The starting design was a 113-residue nanobody modelled against a TonB C-terminal domain-containing protein from a Betaproteobacteria bacterium.

Target sequence: MAPAPKPAPPPQAVKPAPPAEPVNPLKSMARDAKEYRKDAARHLYNKYPDKVFAGKLPPMLKAVGVIDVVVGPNGQVLELIWARPPRHVPEVMRDIEAMIRQAGPFPAPVNLRRVTYTETWLWHKSGQFQLDTLTEGQN

Starting nanobody: DVQLQASGGGSVQAGGSLRLSCVASQNVSSFVSMGWYRQVPGSQRERVALILLEDIFYAGSVEGRFTISRDNAKNSIYLQMNNLKPEDSAVYYCRARRRNIYWGQGTQVTVSS

In silico complex, binder last:
């Protein structure tokens, strides 16, 4: 009996979807900024999974910064405001800003219309990071 | 040093199910992430499902249909694929990361209309 042939998949020369992370059409059902913070932090981890530091952070970090991300009704990044800039490492500030903008749009805050996402970035010297919202802790 | 072996591919009619398995030569809890990627000829590998620390992420095209899981006792991760569509046809690879990135060999999934 011939096996149900494993037909070679049809040649799918169709280009893949846009770069590794699709543009996020997803909606956040968060009812307040605290709930939205979790959705936004997960969004960043989903966008940059290979930049997430594994395990507990060491006692000494290259940078710690607190940034406010103003998110509009369609998830667009409207404004970035440093609440506590890591001024001694301006290159890390630029990297964080670029990463946030490139992660846009964020999940649309359908119940909030507009929300400020405040996040602490914990930046290791390797260039990997954790977000305080999702941190594995620090030794 | 790390070996990953993926299995469970095959042919199935649209609407069917398959379960992929990936066995690691090291403890799967030691990796920061483990996941499944797929590739259609002529395209880059795309992420399908990922376990990253304590969180799970899916590509939008598979969310609600695919489930990734980890079994530490068997040093394995799995991808349960339900309600398969022809667009899911691809070679599927498991991947693990710590400092280095490790890839398993592919397993072919073919979904016919």
């Amino acid at each position: 009996m011939a096996p149900a042939p494993k037909p070679a998949p049809p040649p799918q020369a169709v280009k893949p979807a846009p770069p590794a992370e699709p543009v996020n059409p997803l909606k956040s059902m968060a009812r307040d900024a605290k709930e939205y913070r979790k959705d936004a932090a997960r969004h960043l981890y989903n966008k940059y999974p290979d930049k997430v530091f594994a395990g507990k952070l060491p006692p000494m970090l290259k940078a710690v910064g607190v940034i406010d991300v103003v998110v509009g009704p369609n998830g667009q990044v409207l404004e970035l405001i440093w609440a506590r800039p890591p001024r001694h490492v301006p290159e890390v500030m630029r990297d964080i800003e670029a990463m946030i903008r490139q992660a846009g749009p964020f999940p649309a805050p359908v119940n909030l219309r507009r929300v400020t996402y405040t996040e602490t970035w914990l930046w290791h010297k390797s260039g990997q990071f954790q977000l305080d919202t999702l941190t594995e802790g620090q030794n | 040093d790390v070996q990953l072996q993926a299995s469970g591919g095959g042919s199935v009619q649209a609407g069917g199910s398959l379960r992929l398995s990936c066995v690691a030569s090291q403890n799967v809890s030691s990796f920061v992430s483990m996941g499944w990627y797929r590739q259609v000829p002529g395209s880059q590998r795309e992420r399908v499902a990922l376990i990253l620390l304590e969180d799970i992420f899916y590509a939008g095209s598979v969310e609600g249909r695919f489930t990734i899981s980890r079994d530490n006792a068997k040093n394995s991760i799995y991808l349960q694929m339900n309600n398969l569509k022809p667009e899911d046809s691809a070679v599927y690879y498991c991947r693990a990361r710590r400092r280095n990135i490790y890839w398993g060999q592919g397993t072919q999934v073919t979904v016919s209309s």

Residues are numbered sequentially along each chain, not by an antibody scheme. CDR2 supplied much of the interface: L50 and L52 rested on target P49, L52 also met target Y45, and L53 lay against target E136. Binder D55, I56 and F57 gathered around target R42. In CDR3, R95 and R97 formed salt bridges with target D50, while V32 in CDR1 touched target A54 and framework R47 hydrogen-bonded to target N46.

All structures, and the effect of every replacement, came from computational prediction rather than measurement. Each variant was made from, and compared with, the best design so far, called the baseline.

D55G/I56L, in CDR2, was predicted to leave the nanobody binding far less tightly. D55 had formed a salt bridge with target R42, and the I56 backbone had hydrogen-bonded to the same arginine. The variant could not be placed reliably. Glycine removed the side chain and may have loosened the loop, but its effect was not separated from that of I56L.

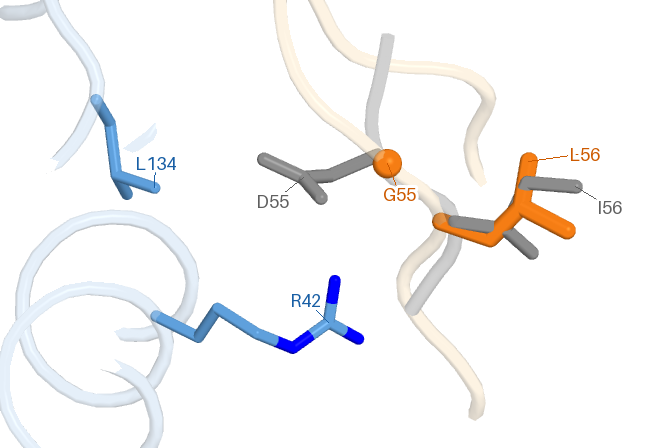
D55G/I56L is laid onto the baseline pose near target R42 and L134, with old side chains gray, new ones orange and target residues blue. Only one of the repeated predictions is pictured each time, with dashes for its possible hydrogen bonds; the description keeps to bonds found in a majority of the models.

For R97I, in CDR3, computed binding deteriorated sharply. The arginine had paired with target D50 and hydrogen-bonded to the backbone of target P49 and V52. A short, branched hydrocarbon can make none of these polar interactions, which probably explains why no dependable pose emerged.

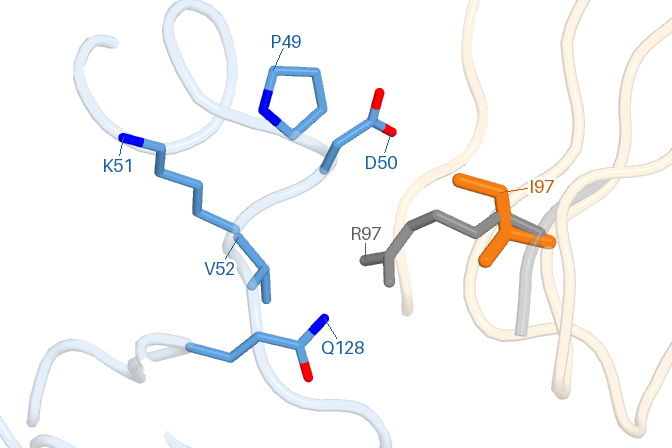
R97I is overlaid on the baseline pose beside target P49, D50 and V52.

With D55W/F57H installed, the nanobody was expected to be a much inferior binder. D55 had paired with target R42, and F57 had covered target R42 and N46. The model found no convincing arrangement afterward. The bulk of tryptophan, the smaller and more polar histidine ring, or both could have disturbed the fit against this helix.

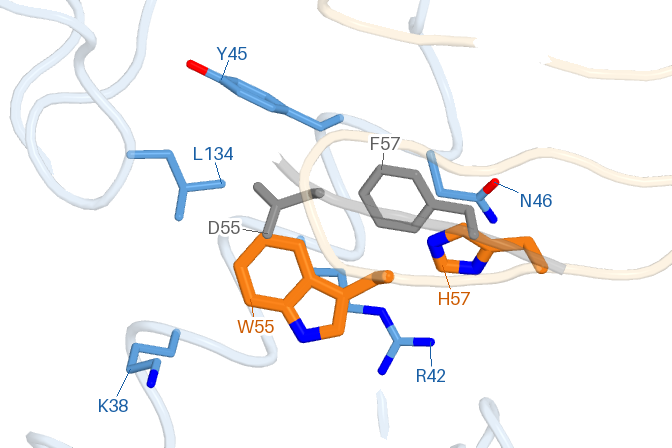
D55W/F57H is shown with target R42, Y45, N46 and L134.

In modelled binding, the F57Y/R97N variant was severely impaired. The nanobody adopted a different pose, in which Y57 touched target V23 and N46 but no longer R42. N97 kept a hydrogen bond to the target P49 backbone while losing the contacts with D50 and V52. Loss of the positive charge was a plausible cause, although the tyrosine may have contributed.

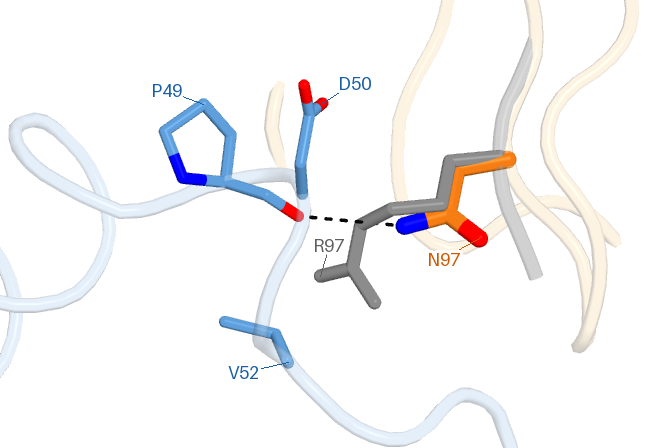
R97N is shown near target P49, D50 and V52, with the old binder laid onto the new pose.

The R97K variant's predicted engagement with the target faded. In a changed pose, lysine lay against target D50 and hydrogen-bonded to its backbone, but the salt bridge and the bonds to target P49 and V52 were gone. Charge alone apparently did not reproduce the work of arginine's broad guanidinium group, which can donate hydrogen bonds in several directions.

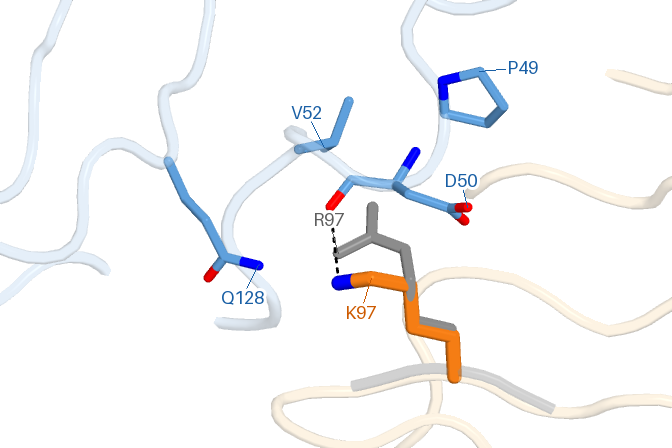
R97K appears beside target P49, D50 and V52, with the old binder superimposed on the new pose.

L52T/F57N, in CDR2, produced far looser computed binding than the baseline. L52 had packed against target Y45 and P49, and F57 against target R42 and N46. Both replacements put smaller, polar groups where hydrophobic side chains had been, and the pose became uncertain. Reduced packing was the likely reason, with neither position singled out.

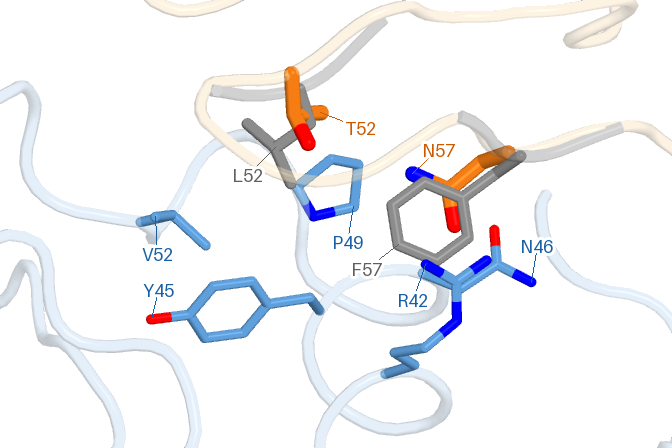
L52T/F57N is laid onto the baseline pose near target R42, Y45, N46 and P49.

According to the prediction, L50Q/R97S left the nanobody holding the target much less tightly. Glutamine brought an amide to where leucine had met the nonpolar ring of target P49, while serine lacked the reach and charge that had linked R97 to target D50. Either change could account for the absence of a reliable pose.

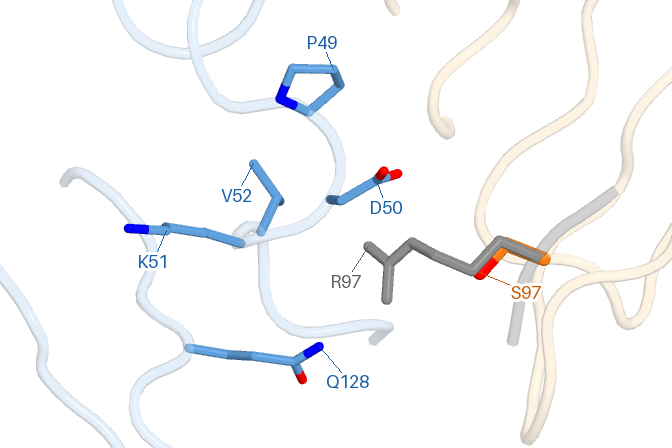
R97S is overlaid on the baseline pose with target P49, D50 and V52.

With I56V/R97K, modelled binding declined relative to the baseline. V56 preserved the hydrogen bond to target R42, as a backbone contact allows. The pose shifted, and K97 merely rested against target D50 without arginine's polar bonds. The result resembled that of R97K alone, suggesting that the valine mattered little.

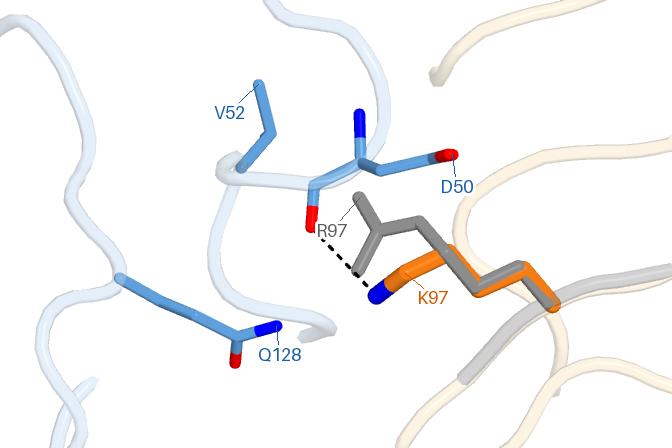
R97K is shown with target D50, V52 and Q128, the old binder laid onto the new pose.

With L52E in place, the nanobody was expected to be a far poorer binder. Leucine had lain against the rings of target Y45 and P49, and the variant had no well-defined pose. Glutamate probably gave up that hydrophobic packing while bringing a charge that is costly to bury.

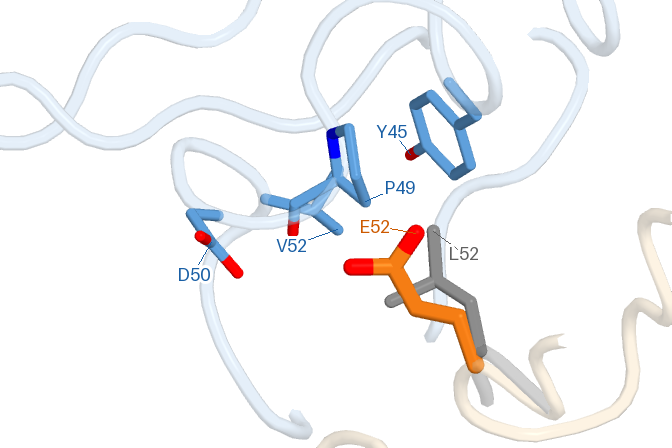
L52E is laid onto the baseline pose beside target Y45, P49, D50 and V52.

In predicted binding, the E54R/R97K variant was improved. E54, in CDR2, had made no consistent contact, whereas R54 formed a salt bridge with target E136 in a shifted pose. K97 again only leaned on target D50. Because R97K alone had been unfavorable, the gain pointed to E54R, probably through a charge pairing that suited this particular version of the loop. This variant became the baseline, with both replacements carried forward.

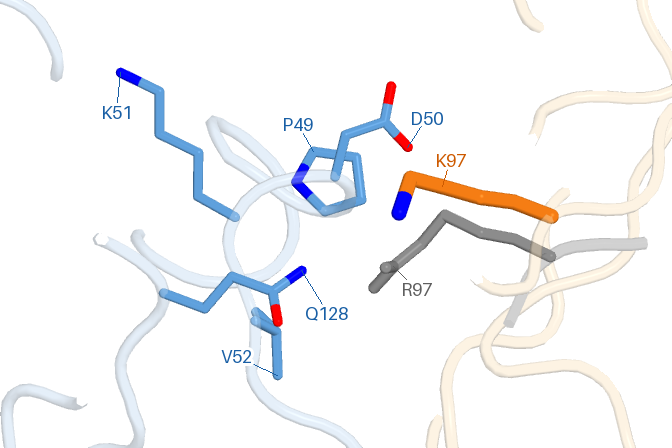
R97K is shown among target P49, D50, K51 and V52.

The L50V/L53G variant's expected engagement with the target weakened greatly. In the baseline, L50 touched target P49, and L53 lay across target A54 and E136. Valine shortened the first side chain and glycine removed the second, plausibly depriving CDR2 of packing on both patches. No trustworthy placement was obtained.

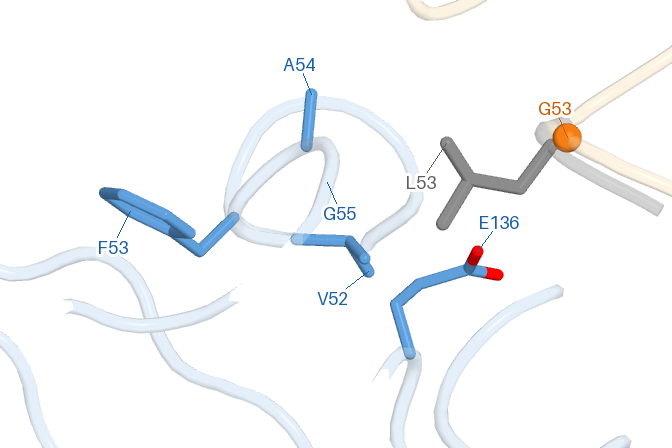
L53G is overlaid on the baseline pose near target F53, A54 and E136.

V32H/L52M gave much looser modelled binding than the baseline. V32, in CDR1, had touched target A54, and L52 had sat against target Y45 and P49. The model did not settle on a pose for the variant. Histidine may have been too large or polar beside the alanine, or flexible methionine may have fitted less snugly than leucine, but neither replacement was tested alone.

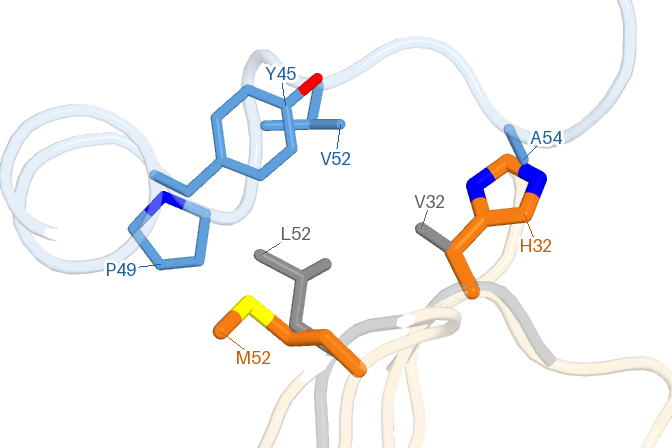
V32H/L52M is laid onto the baseline pose with target Y45, P49, V52 and A54.

L53Y/D55F, in CDR2, was predicted to leave the nanobody binding more tightly. In a shifted pose, Y53 lost leucine's contact with target A54 but stayed against target E136 and added a hydrogen bond to it. F55 exchanged the aspartate's salt bridge with target R42 for packing against target Y45 and L134. That salt bridge was therefore dispensable, and an aromatic ring on this hydrophobic patch plausibly helped, although the two effects were not separated. The variant became the baseline.

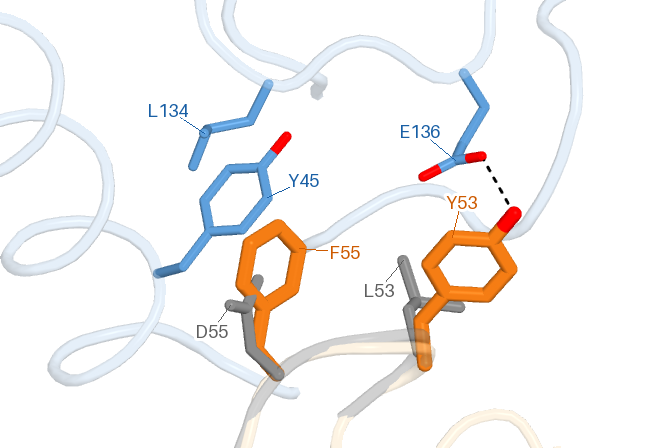
L53Y/D55F is shown with target Y45, L134 and E136, the old binder laid onto the new pose.

For Y53I, computed binding improved over the baseline. Isoleucine gave up the tyrosine's hydrogen bond to target E136 but packed against both target A54 and E136. The pose shifted, and binder R54 lost its salt bridge with target E136. A branched aliphatic side chain apparently fitted well enough to outweigh both polar losses, and I53 was carried forward into the baseline.

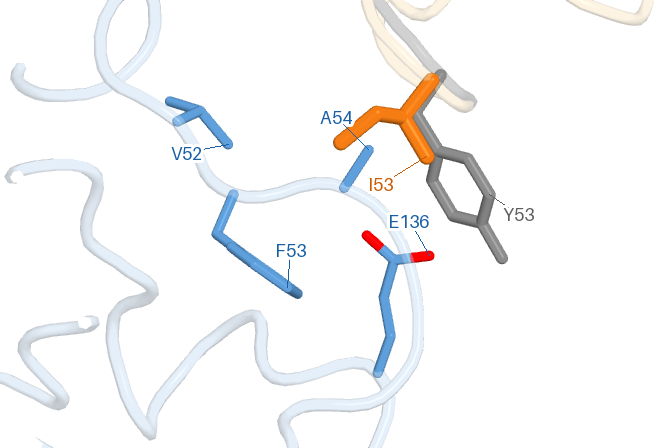
Y53I appears beside target V52, F53, A54 and E136, with the old binder superimposed on the new pose.

Carrying R54I, the nanobody was expected to be a much weaker binder. In the baseline, R54 hydrogen-bonded to the backbone of target L134. An isoleucine side chain cannot make this bond, and the variant could not be positioned with confidence. Its nonpolar, branched shape may also have suited this part of the loop poorly.

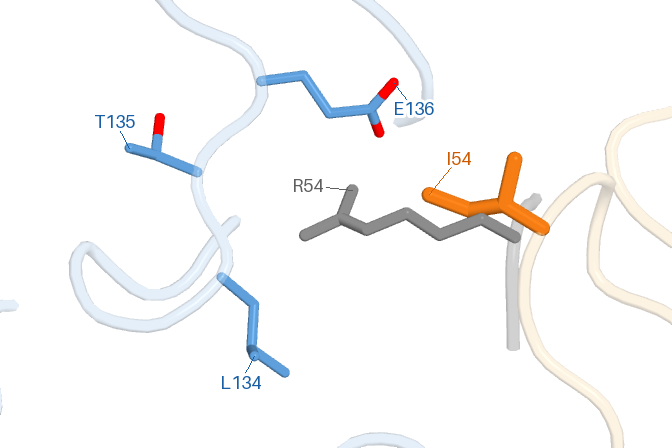
R54I is overlaid on the baseline pose near target L134, T135 and E136.

In modelled binding, the R54E variant was essentially unchanged. The nanobody took a different pose, in which the restored glutamate had neither the bond to target L134 nor any other consistent contact. Loss of that bond thus did not by itself explain the R54I result, and the position may simply have preferred a long, polar side chain. The earlier advantage of arginine seemed to have lapsed, perhaps along with its salt bridge. The baseline retained R54.

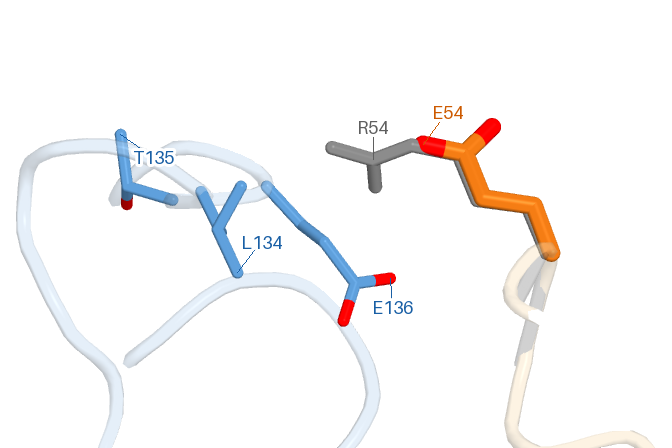
R54E is shown with target L134, T135 and E136.

The L52E/F55L variant's predicted engagement with the target fell steeply. L52 had covered target Y45 and P49, and F55 had covered target Y45 and L134. No reliable pose remained. Since L52E alone had been very damaging earlier, the glutamate could account for the result, leaving the effect of leucine at position 55 unknown.

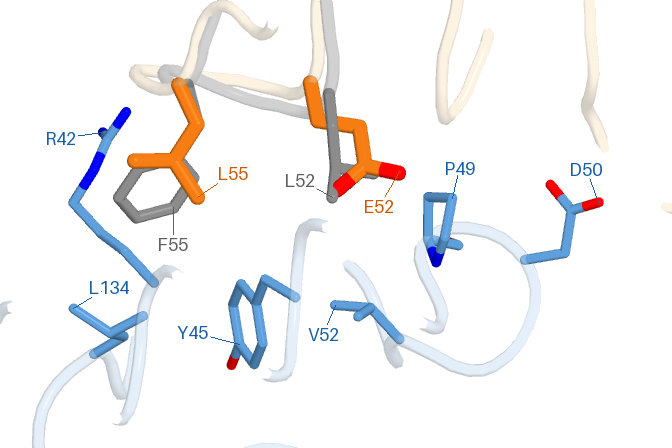
L52E/F55L is laid onto the baseline pose near target Y45, P49 and L134.

L50R produced far looser computed binding than the baseline. Leucine had rested on target P49, and the model found no dependable arrangement with arginine there. A long, charged side chain was probably a poor match for the small, nonpolar proline surface.

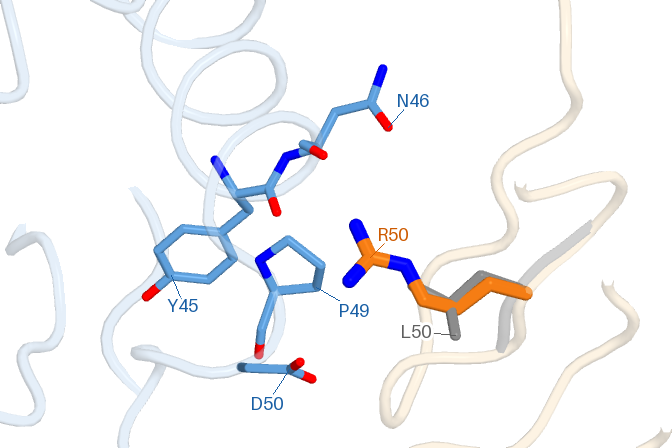
L50R is overlaid on the baseline pose beside target Y45, N46, P49 and D50.

The best design overall carried L53I/E54R/D55F/R97K relative to the starting nanobody. It was predicted to bind far better than the start, and its interface was modelled with confidence.

Final nanobody: DVQLQASGGGSVQAGGSLRLSCVASQNVSSFVSMGWYRQVPGSQRERVALILIRFIFYAGSVEGRFTISRDNAKNSIYLQMNNLKPEDSAVYYCRAKRRNIYWGQGTQVTVSS

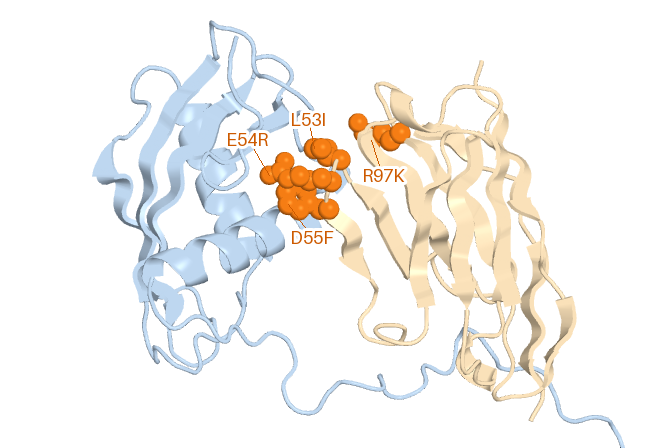
The final complex is shown with the target pale blue, the nanobody pale orange and the side chains of L53I/E54R/D55F/R97K as orange spheres.

Taken together, the predictions favored a hydrophobic CDR2 face spread across the target's helical surface and neighboring loops. Binder L50 and L52 covered target P49 and Y45, I53 met target A54 and E136, F55 reached target Y45 and L134, and F57 lay along target R42, Y45 and N46. Around this core, binder V32 touched target A54, binder R47 and the I56 backbone hydrogen-bonded to target N46 and R42 respectively, and binder R95 paired with target D50. Position 97 did best with a long, basic side chain near target D50. Arginine outperformed lysine in the direct comparison, and lysine entered the design only alongside E54R. Position 54 accepted arginine or glutamate in the final loop.

The predictions argued most clearly against arginine at binder position 50, glutamate at 52, and isoleucine at 54 or 97. Glycine in CDR2, smaller or polar residues at 50 and 52, more polar residues at 57, short neutral residues at 97 and histidine at 32 were also disfavored, although that evidence came only from paired replacements.